Mutations in a nanobody against a Mesorhizobium DUF5615 domain-containing protein

Target sequence: MLKLMLDENISPALNKPLWEMQVDTTSTRDRNMLKAGDHEVWKVAQDEDRSVVTINYGDFERLARLTPRHAGLVIIPSGRGRDGQLKLIQSVVESVRAENAVLPSFRGRVFKISEDGTISVEQTPDPQAARVALRVVS

Starting nanobody: QVQLVESGGGLVQAGGSLRLSCAASGFTSGGFEMYWYRQAPGKEREWVAAISQSGGSPEYADSVKGRFTISRDNAKNTVYLQMNSLKPEDTAVYYCYVSYRGSYWGQGTQVTVSA

Structure prediction before any mutation:
């Protein structure tokens, strides 16, 4: 099941419609983490295999670059109400499920949604996998 | 390791009631959120209810709101689903789900509601 952690700038009212889509969704508000730093939120999200959803890439984008094989990061535009946020998150969930209906995953990827709704995906490099491959060749 | 055991399913007439239980074990710390899902023959699995660690914020699918009540007993690590005013469309296998360092499902319990 796909899993999300909604950052404080994402409406916690999205939990129910996402649960109806079979997306395991929680938020920093539900976890009493509104005063927590991004590093703490990121650690909990990784421990639980949850993609973080945020309107602001702040420290999360840096944390993703430092965490090969992370659980995923979704960055959506600011200035959207609850329904606008839901539509954008739904589009990412649908896109990921269309890629692999059996084992859909956000893992290791940063999803950036532009103002026009276009989804841009960046794979975080895994230096560990590259180093293992070089040892086998040599 | 985390184990979930559902019980309380069975055959019941429309308008009747059943109480499902989900006993959870294998947690090393803290609470967890617990969910009920159901799957009817030939349909996709659907979410039914959710309950927070504290039990203070239950949520329900619109199709069961007012008829079903989710509750938990943290001393027993058990979650309950009280199902009242049952309808034939409630016929399904009911699954307990927990998200705790992974995704854990029970084996399911059959609920059959006859007209």
């Amino acid at each position: 099941m796909l899993k999300l952690m909604l950052d404080e700038n994402i409406s916690p009212a999205l939990n129910k419609p996402l649960w109806e889509m079979q997306v395991d969704t929680t938020s920093t508000r539900d976890r009493n983490m509104l005063k927590a730093g991004d590093h703490e939120v990121w650690k909990v999200a990784q421990d639980e295999d949850r993609s973080v959803v945020t309107i602001n890439y702040g420290d999360f984008e840096r944390l993703a670059r430092l965490t090969p094989r992370h659980a995923g990061l979704v960055i959506i535009p600011s200035g959207r109400g609850r329904d606008g946020q839901l539509k954008l998150i739904q589009s990412v969930v649908e896109s990921v499920r269309a890629e692999n209906a059996v084992l859909p995953s956000f893992r290791g990827r940063v999803f950036k949604i532009s103002e026009d709704g276009t989804i841009s995906v960046e794979q975080t490099p895994d230096p560990q996998a590259a180093r293992v491959a070089l040892r086998v060749v040599s | 390791q985390v184990q979930l055991v559902e019980s309380g399913g069975g055959l019941v007439q429309a308008g009747g009631s059943l109480r499902l239980s989900c006993a959870a074990s294998g947690f090393t710390s803290g609470g967890f959120e617990m969910y009920w899902y159901r799957q009817a023959p030939g349909k996709e699995r659907e979410w039914v209810a959710a309950i927070s660690q504290s039990g203070g914020s239950p949520e329900y699918a619109d199709s069961v709101k007012g008829r079903f009540t989710i509750s938990r007993d943290n001393a027993k690590n058990t979650v309950y689903l009280q199902m009242n005013s049952l309808k034939p469309e409630d016929t399904a296998v009911y699954y307990c789900y927990v998200s705790y360092r992974g995704s854990y499902w029970g084996q399911g319990t059959q609920v059959t509601v006859s007209a």

Every structure here was modeled, so each effect on binding is a prediction rather than a measurement. Residues are numbered sequentially along each chain, not by an antibody scheme, and all mutations are in the binder.

The site combined a helical face of the target around Trp19 with strand and loop residues including Met1, Lys3 and Asp24. Binder Tyr35, Trp47, Ala50 and Glu59 packed against target Trp19, while binder Tyr37, Tyr97 and Trp105 covered target Met1. The binder's CDR3 supplied hydrogen bonds, and its Glu33 and Asp62 formed salt bridges with target Arg31 and Lys16, respectively.

1. The mutant with Phe32 to His and Ser52 to Asn was predicted to bind less tightly than the starting design. Neither original residue had a steady target contact, and the mutant could not be placed reliably, leaving the loss unexplained.

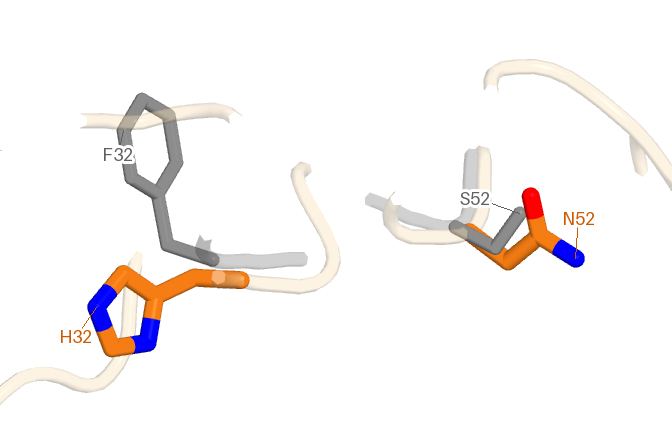
Phe32 to His and Ser52 to Asn on the earlier pose, with old side chains gray and new ones orange; target residues, blue in the close-ups, are too distant to appear here. Here and below, any dashes link polar atoms that lie close in one sampled model; the description keeps to bonds found in a majority of the models.

2. With Tyr97 to Leu and Ser103 to Thr in CDR3, predicted affinity was lower. Tyr97 had packed on target Met1 and Asp24 and hydrogen-bonded to the latter, which leucine cannot do. That was a plausible cost, though the mutant's pose was uncertain.

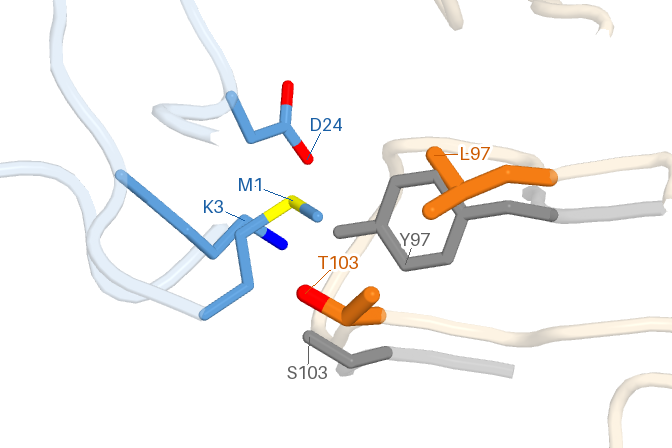
Tyr97 to Leu and Ser103 to Thr beside target Met1, Lys3 and Asp24.

3. In simulations, the mutant with Gly102 to Asp and Ser103 to Asp was predicted to bind less favorably. The Gly102 backbone had hydrogen-bonded to target Lys3, which Ser103 only grazed. Acids might seem suited to a lysine, but no dependable pose emerged.

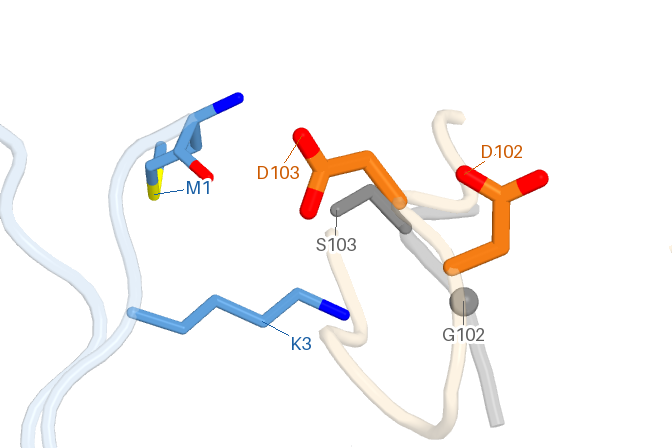
Gly102 to Asp and Ser103 to Asp on the earlier pose, near target Met1 and Lys3.

4. Glu33 to Tyr, Tyr35 to Phe, Tyr100 to Ser and Gly102 to Asp were tried together; modeled binding rose sharply. In CDR1, position 33 traded its salt bridge with target Arg31 for packing on target Trp19 and Asp30, and Phe35 stayed against Trp19. Ser100 and Asp102 only brushed the target. Extra aromatic packing may have helped, but no mutation was isolated. This mutant became the running best.

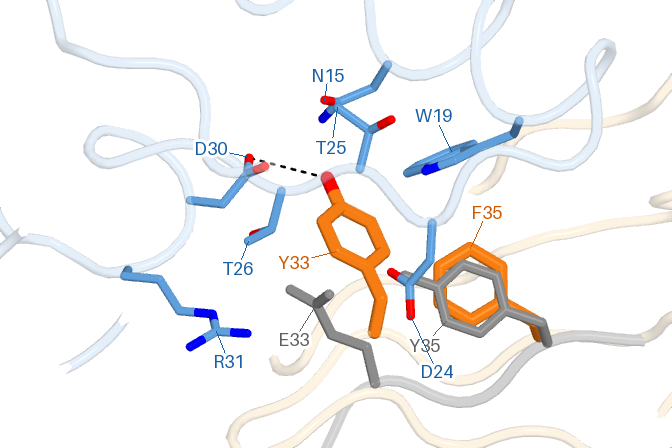
Glu33 to Tyr and Tyr35 to Phe around target Trp19, Asp30 and Arg31.

5. Under Tyr33 to Thr and Ser100 back to Tyr, predicted binding was severely impaired. The short threonine lost the packing on target Trp19 and Asp30, while position 100 still only skimmed target Glu48. Binder Ser99 gained a hydrogen bond to target Lys3, apparently too little to offset the missing ring.

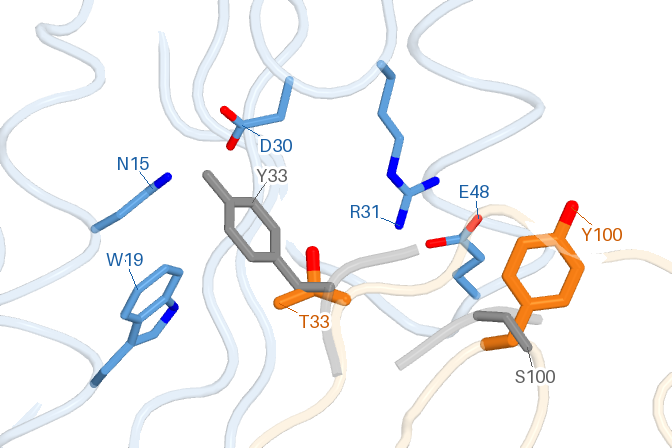
Tyr33 to Thr and Ser100 to Tyr with target Trp19, Asp30 and Glu48.

6. Predicted affinity for the Gly55 to Ile mutant went up. Neither residue at this CDR2 position held a steady target contact, so direct contacts did not explain the gain; isoleucine may have restrained the loop. Ile55 was carried into the running best.

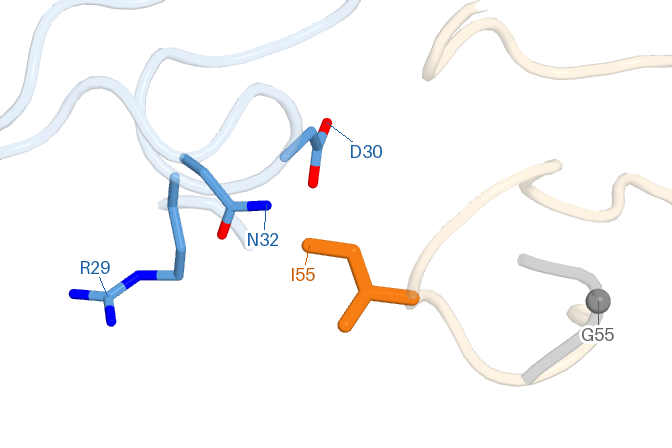
Gly55 to Ile near target Arg29, Asp30 and Asn32, with the old binder laid onto the new pose.

7. The mutant with Tyr97 to Phe and Asp102 to Ser was predicted to bind far less tightly than the running best. Phe97 still packed on target Met1 and Asp24 but lacked the hydroxyl that bonded to Asp24. Position 102 remained at the fringe of target Lys3, making the lost hydrogen bond the likelier cause.

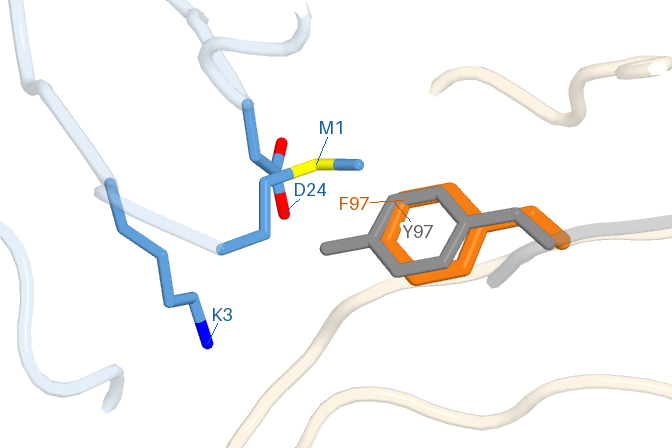
Tyr97 to Phe beside target Met1, Lys3 and Asp24.

8. Once Ala50 to Trp, Ser100 to Gln, Asp102 to Glu and Ser103 to Trp were in the sequence, computed affinity was much lower. Ala50 had sat against target Trp19, and the other positions had made only glancing contacts. Every replacement was larger, so crowding was possible, but the pose was too uncertain to tell.

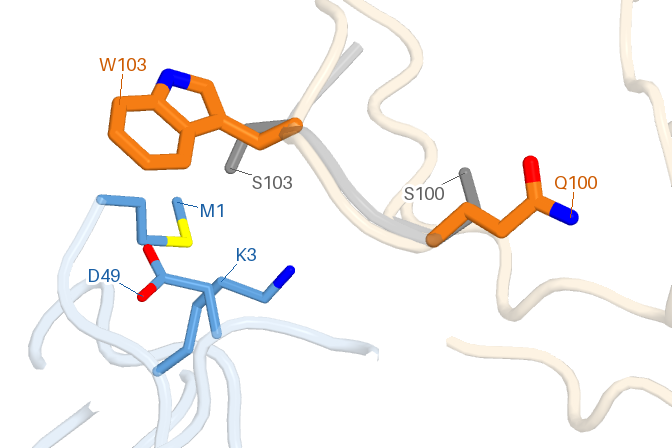
Ser100 to Gln and Ser103 to Trp near target Met1, Lys3 and Asp49.

9. Simulated with Gly31 to Ile, Tyr33 to Phe, Phe35 to Tyr and Ile55 to Gly, the nanobody was expected to bind far less favorably. Phe33 kept its packing and reached target Thr26, but lost the hydrogen bond Tyr33 now made to target Asp30. Tyr35 gained one to target Asp24, and positions 31 and 55 stayed out of steady contact. Losing the position 33 hydroxyl and the helpful Ile55 may both have mattered.

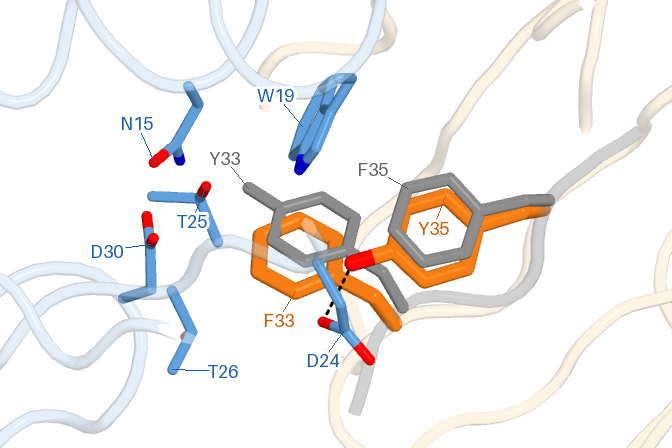
Tyr33 to Phe and Phe35 to Tyr with target Trp19, Asp24, Thr26 and Asp30.

10. Tyr97 to Arg was tried with Asp102 to Ser; binding dropped steeply, per the model. Arginine could in principle pair with target Asp24, but would probably replace the ring on target Met1 poorly. No credible pose was found to check this.

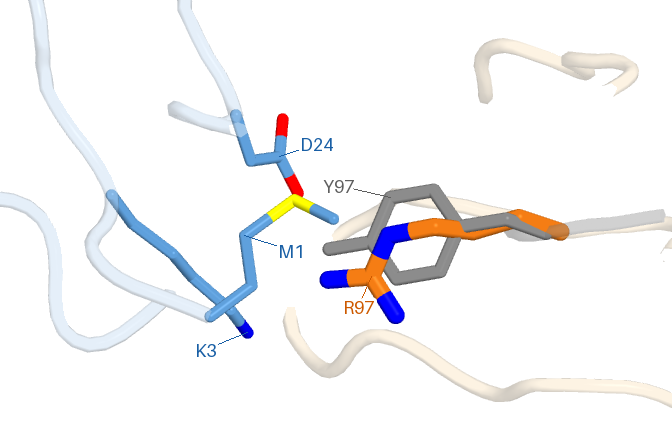
Tyr97 to Arg on the earlier pose, beside target Met1, Lys3 and Asp24.

11. Under Gly31 to Pro, Tyr33 to Arg, Ala50 to Asp and Tyr97 to Trp, modeled binding was heavily impaired. The mutant had no settled pose. It removed the tyrosines that bonded to target Asp30 and Asp24 and put charges where the binder had packed on target Trp19, any of which could have hurt.

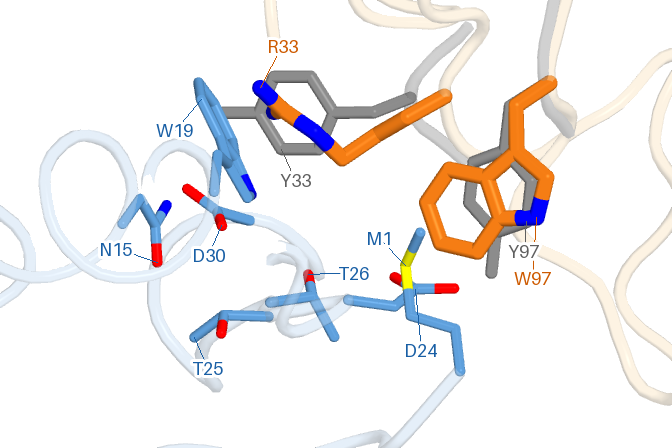
Tyr33 to Arg and Tyr97 to Trp on the earlier pose, with target Met1, Trp19, Asp24 and Asp30.

12. Predicted affinity for the mutant with Phe35 to Leu and Tyr97 to Asp went down substantially. The rings that had covered target Trp19 and Met1 were gone, and Asp97 might have repelled target Asp24. The binding geometry remained unresolved.

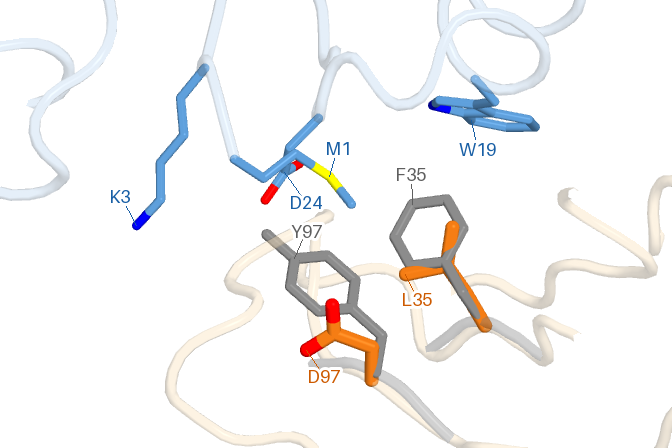
Tyr97 to Asp and Phe35 to Leu on the earlier pose, with target Met1, Trp19 and Asp24.

13. The mutant with Phe32 to His and Asp102 back to Gly was predicted to bind more tightly than the running best. Phe32 had by now come to rest on target Arg31; His32 kept that packing and added hydrogen bonds to target Arg31 and Glu48. Position 102 still only grazed target Lys3. The polar ring plausibly helped, though it was not isolated and had fared differently in mutant 1, alongside Asn52 and with no prior contact at position 32. Both mutations were carried forward.

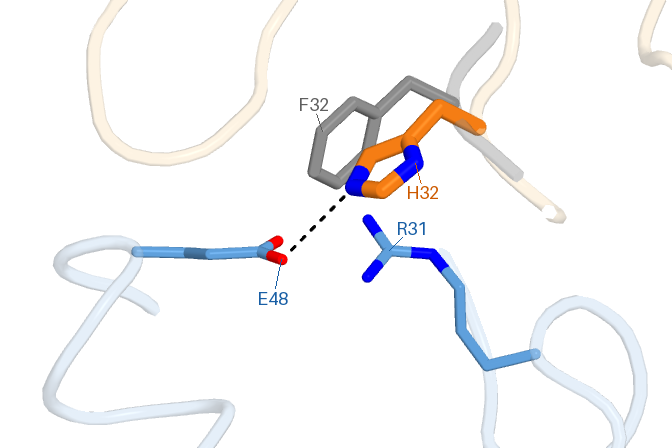
Phe32 to His with target Arg31 and Glu48.

14. With Tyr33 to Leu, Tyr97 to Val, Ser99 to His and Ser100 to His, expected affinity was far lower. Besides removing both tyrosines, this replaced the small serine at 99 that hydrogen-bonded to target Lys3, Asp24 and Arg50. Without a reliable pose, the new contacts were unknown.

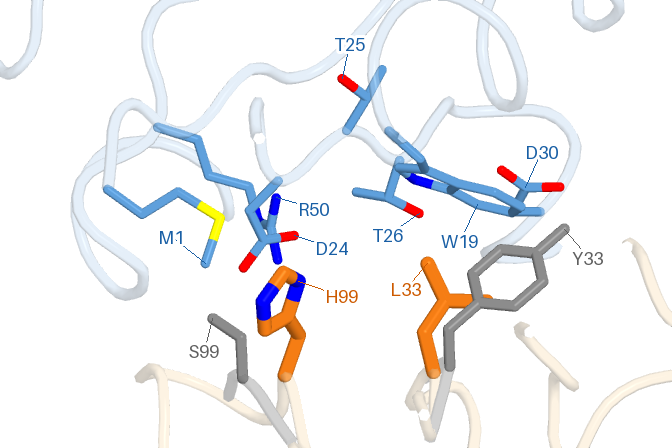
Ser99 to His and Tyr33 to Leu on the earlier pose, with target Trp19, Asp24, Asp30 and Arg50.

15. In simulations, the mutant with His32 to Phe, Tyr33 to Val, Ser99 to Thr and Arg101 to Tyr was computed to bind much less favorably. Its placement was doubtful. Each original residue had made polar contacts, including a salt bridge from Arg101 to target Asp47, so the loss could not be assigned to one.

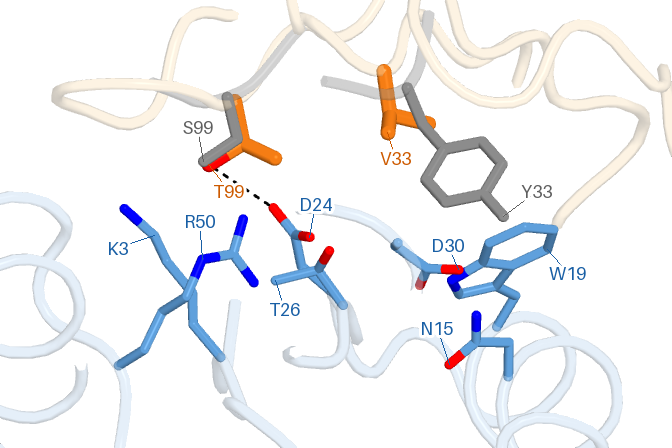
Ser99 to Thr and Tyr33 to Val with target Lys3, Trp19, Asp24 and Asp30.

16. His32 to Gln, Tyr33 to Lys, Ser54 to Gln and Ser103 to Asp were tried together; modeled binding dropped greatly. Neither glutamine held a steady contact, and Lys33 kept target Trp19 but lost Asp30. Asp103 replaced a hydrogen bond to target Lys3 with a salt bridge and bonded to the target Met1 backbone, but lay near the like-charged target Asp24. The backbone bond with target Gln22 shifted from binder Trp47 to Arg45. The CDR1 losses probably outweighed any gains.

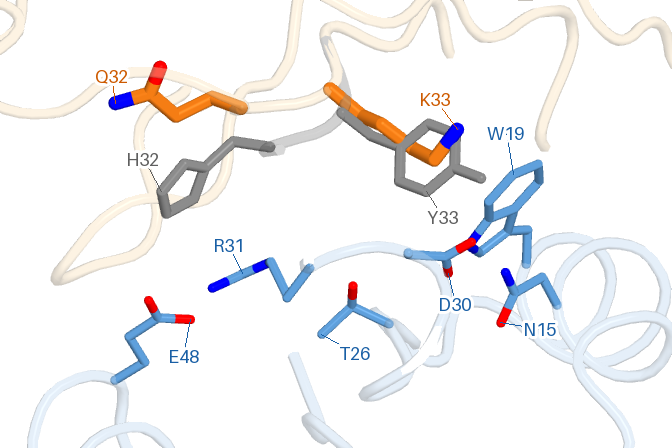
Tyr33 to Lys and His32 to Gln with target Trp19, Asp30, Arg31 and Glu48.

17. Under Phe35 to Met, Ser99 to His, Gly102 to Tyr and Ser103 to Glu, predicted binding was strongly impaired. Met35 still packed on target Trp19, and Tyr102 had no steady contact. His99 traded its position's hydrogen bond to target Lys3 for packing, kept bonds to target Asp24 and Arg50, and reached target Glu48. Glu103 formed a salt bridge with target Lys3, and binder Gly31 gained a backbone bond to target Arg31. These seemingly favorable contacts did not explain the loss.

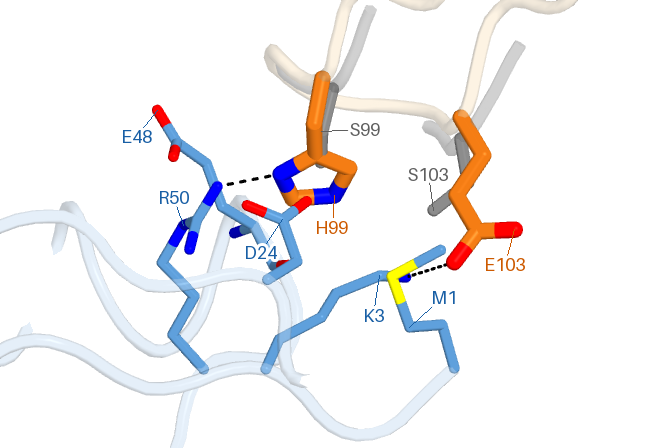
Ser99 to His and Ser103 to Glu with target Lys3, Asp24, Glu48 and Arg50.

Mutant 13 was the best overall, with a confidently modeled interface and much stronger predicted binding than the start. It carried Phe32 to His, Glu33 to Tyr, Tyr35 to Phe, Gly55 to Ile and Tyr100 to Ser.

Final sequence: QVQLVESGGGLVQAGGSLRLSCAASGFTSGGHYMFWYRQAPGKEREWVAAISQSIGSPEYADSVKGRFTISRDNAKNTVYLQMNSLKPEDTAVYYCYVSSRGSYWGQGTQVTVSA

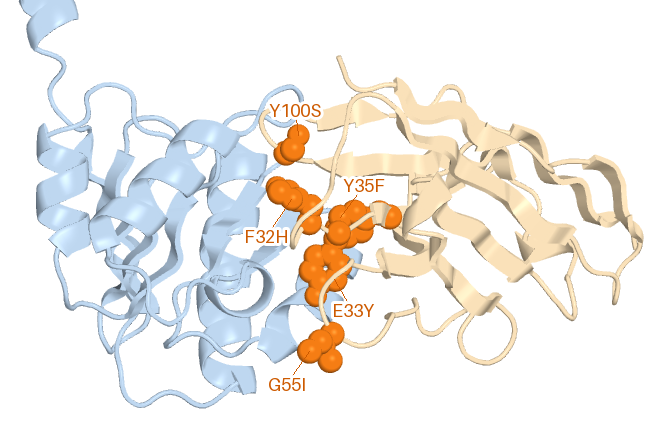
The final complex, with the target pale blue, the binder pale orange and side chains differing from the start as orange spheres.

The predictions favored rings that both packed and hydrogen-bonded: binder Tyr33 on target Trp19 and Asp30, Tyr97 on target Met1 and Asp24, and His32 at target Arg31 and Glu48. They favored Phe35 and a small Ala50 against target Trp19, serines at binder 99 and 103 near target Lys3, and binder Arg101 opposite target Asp47. Ile55, the only isolated gain, worked without steady contact. Framework Tyr37, Trp47, Asp62 and Trp105 also carried the interface but were never varied.

The predictions argued against replacing either tyrosine, even with phenylalanine, and against enlarging binder positions 50, 99 or 103. Acids at 103 never accompanied a gain, even when they paired with target Lys3. Because these mutations came in groups, each preference remains an inference.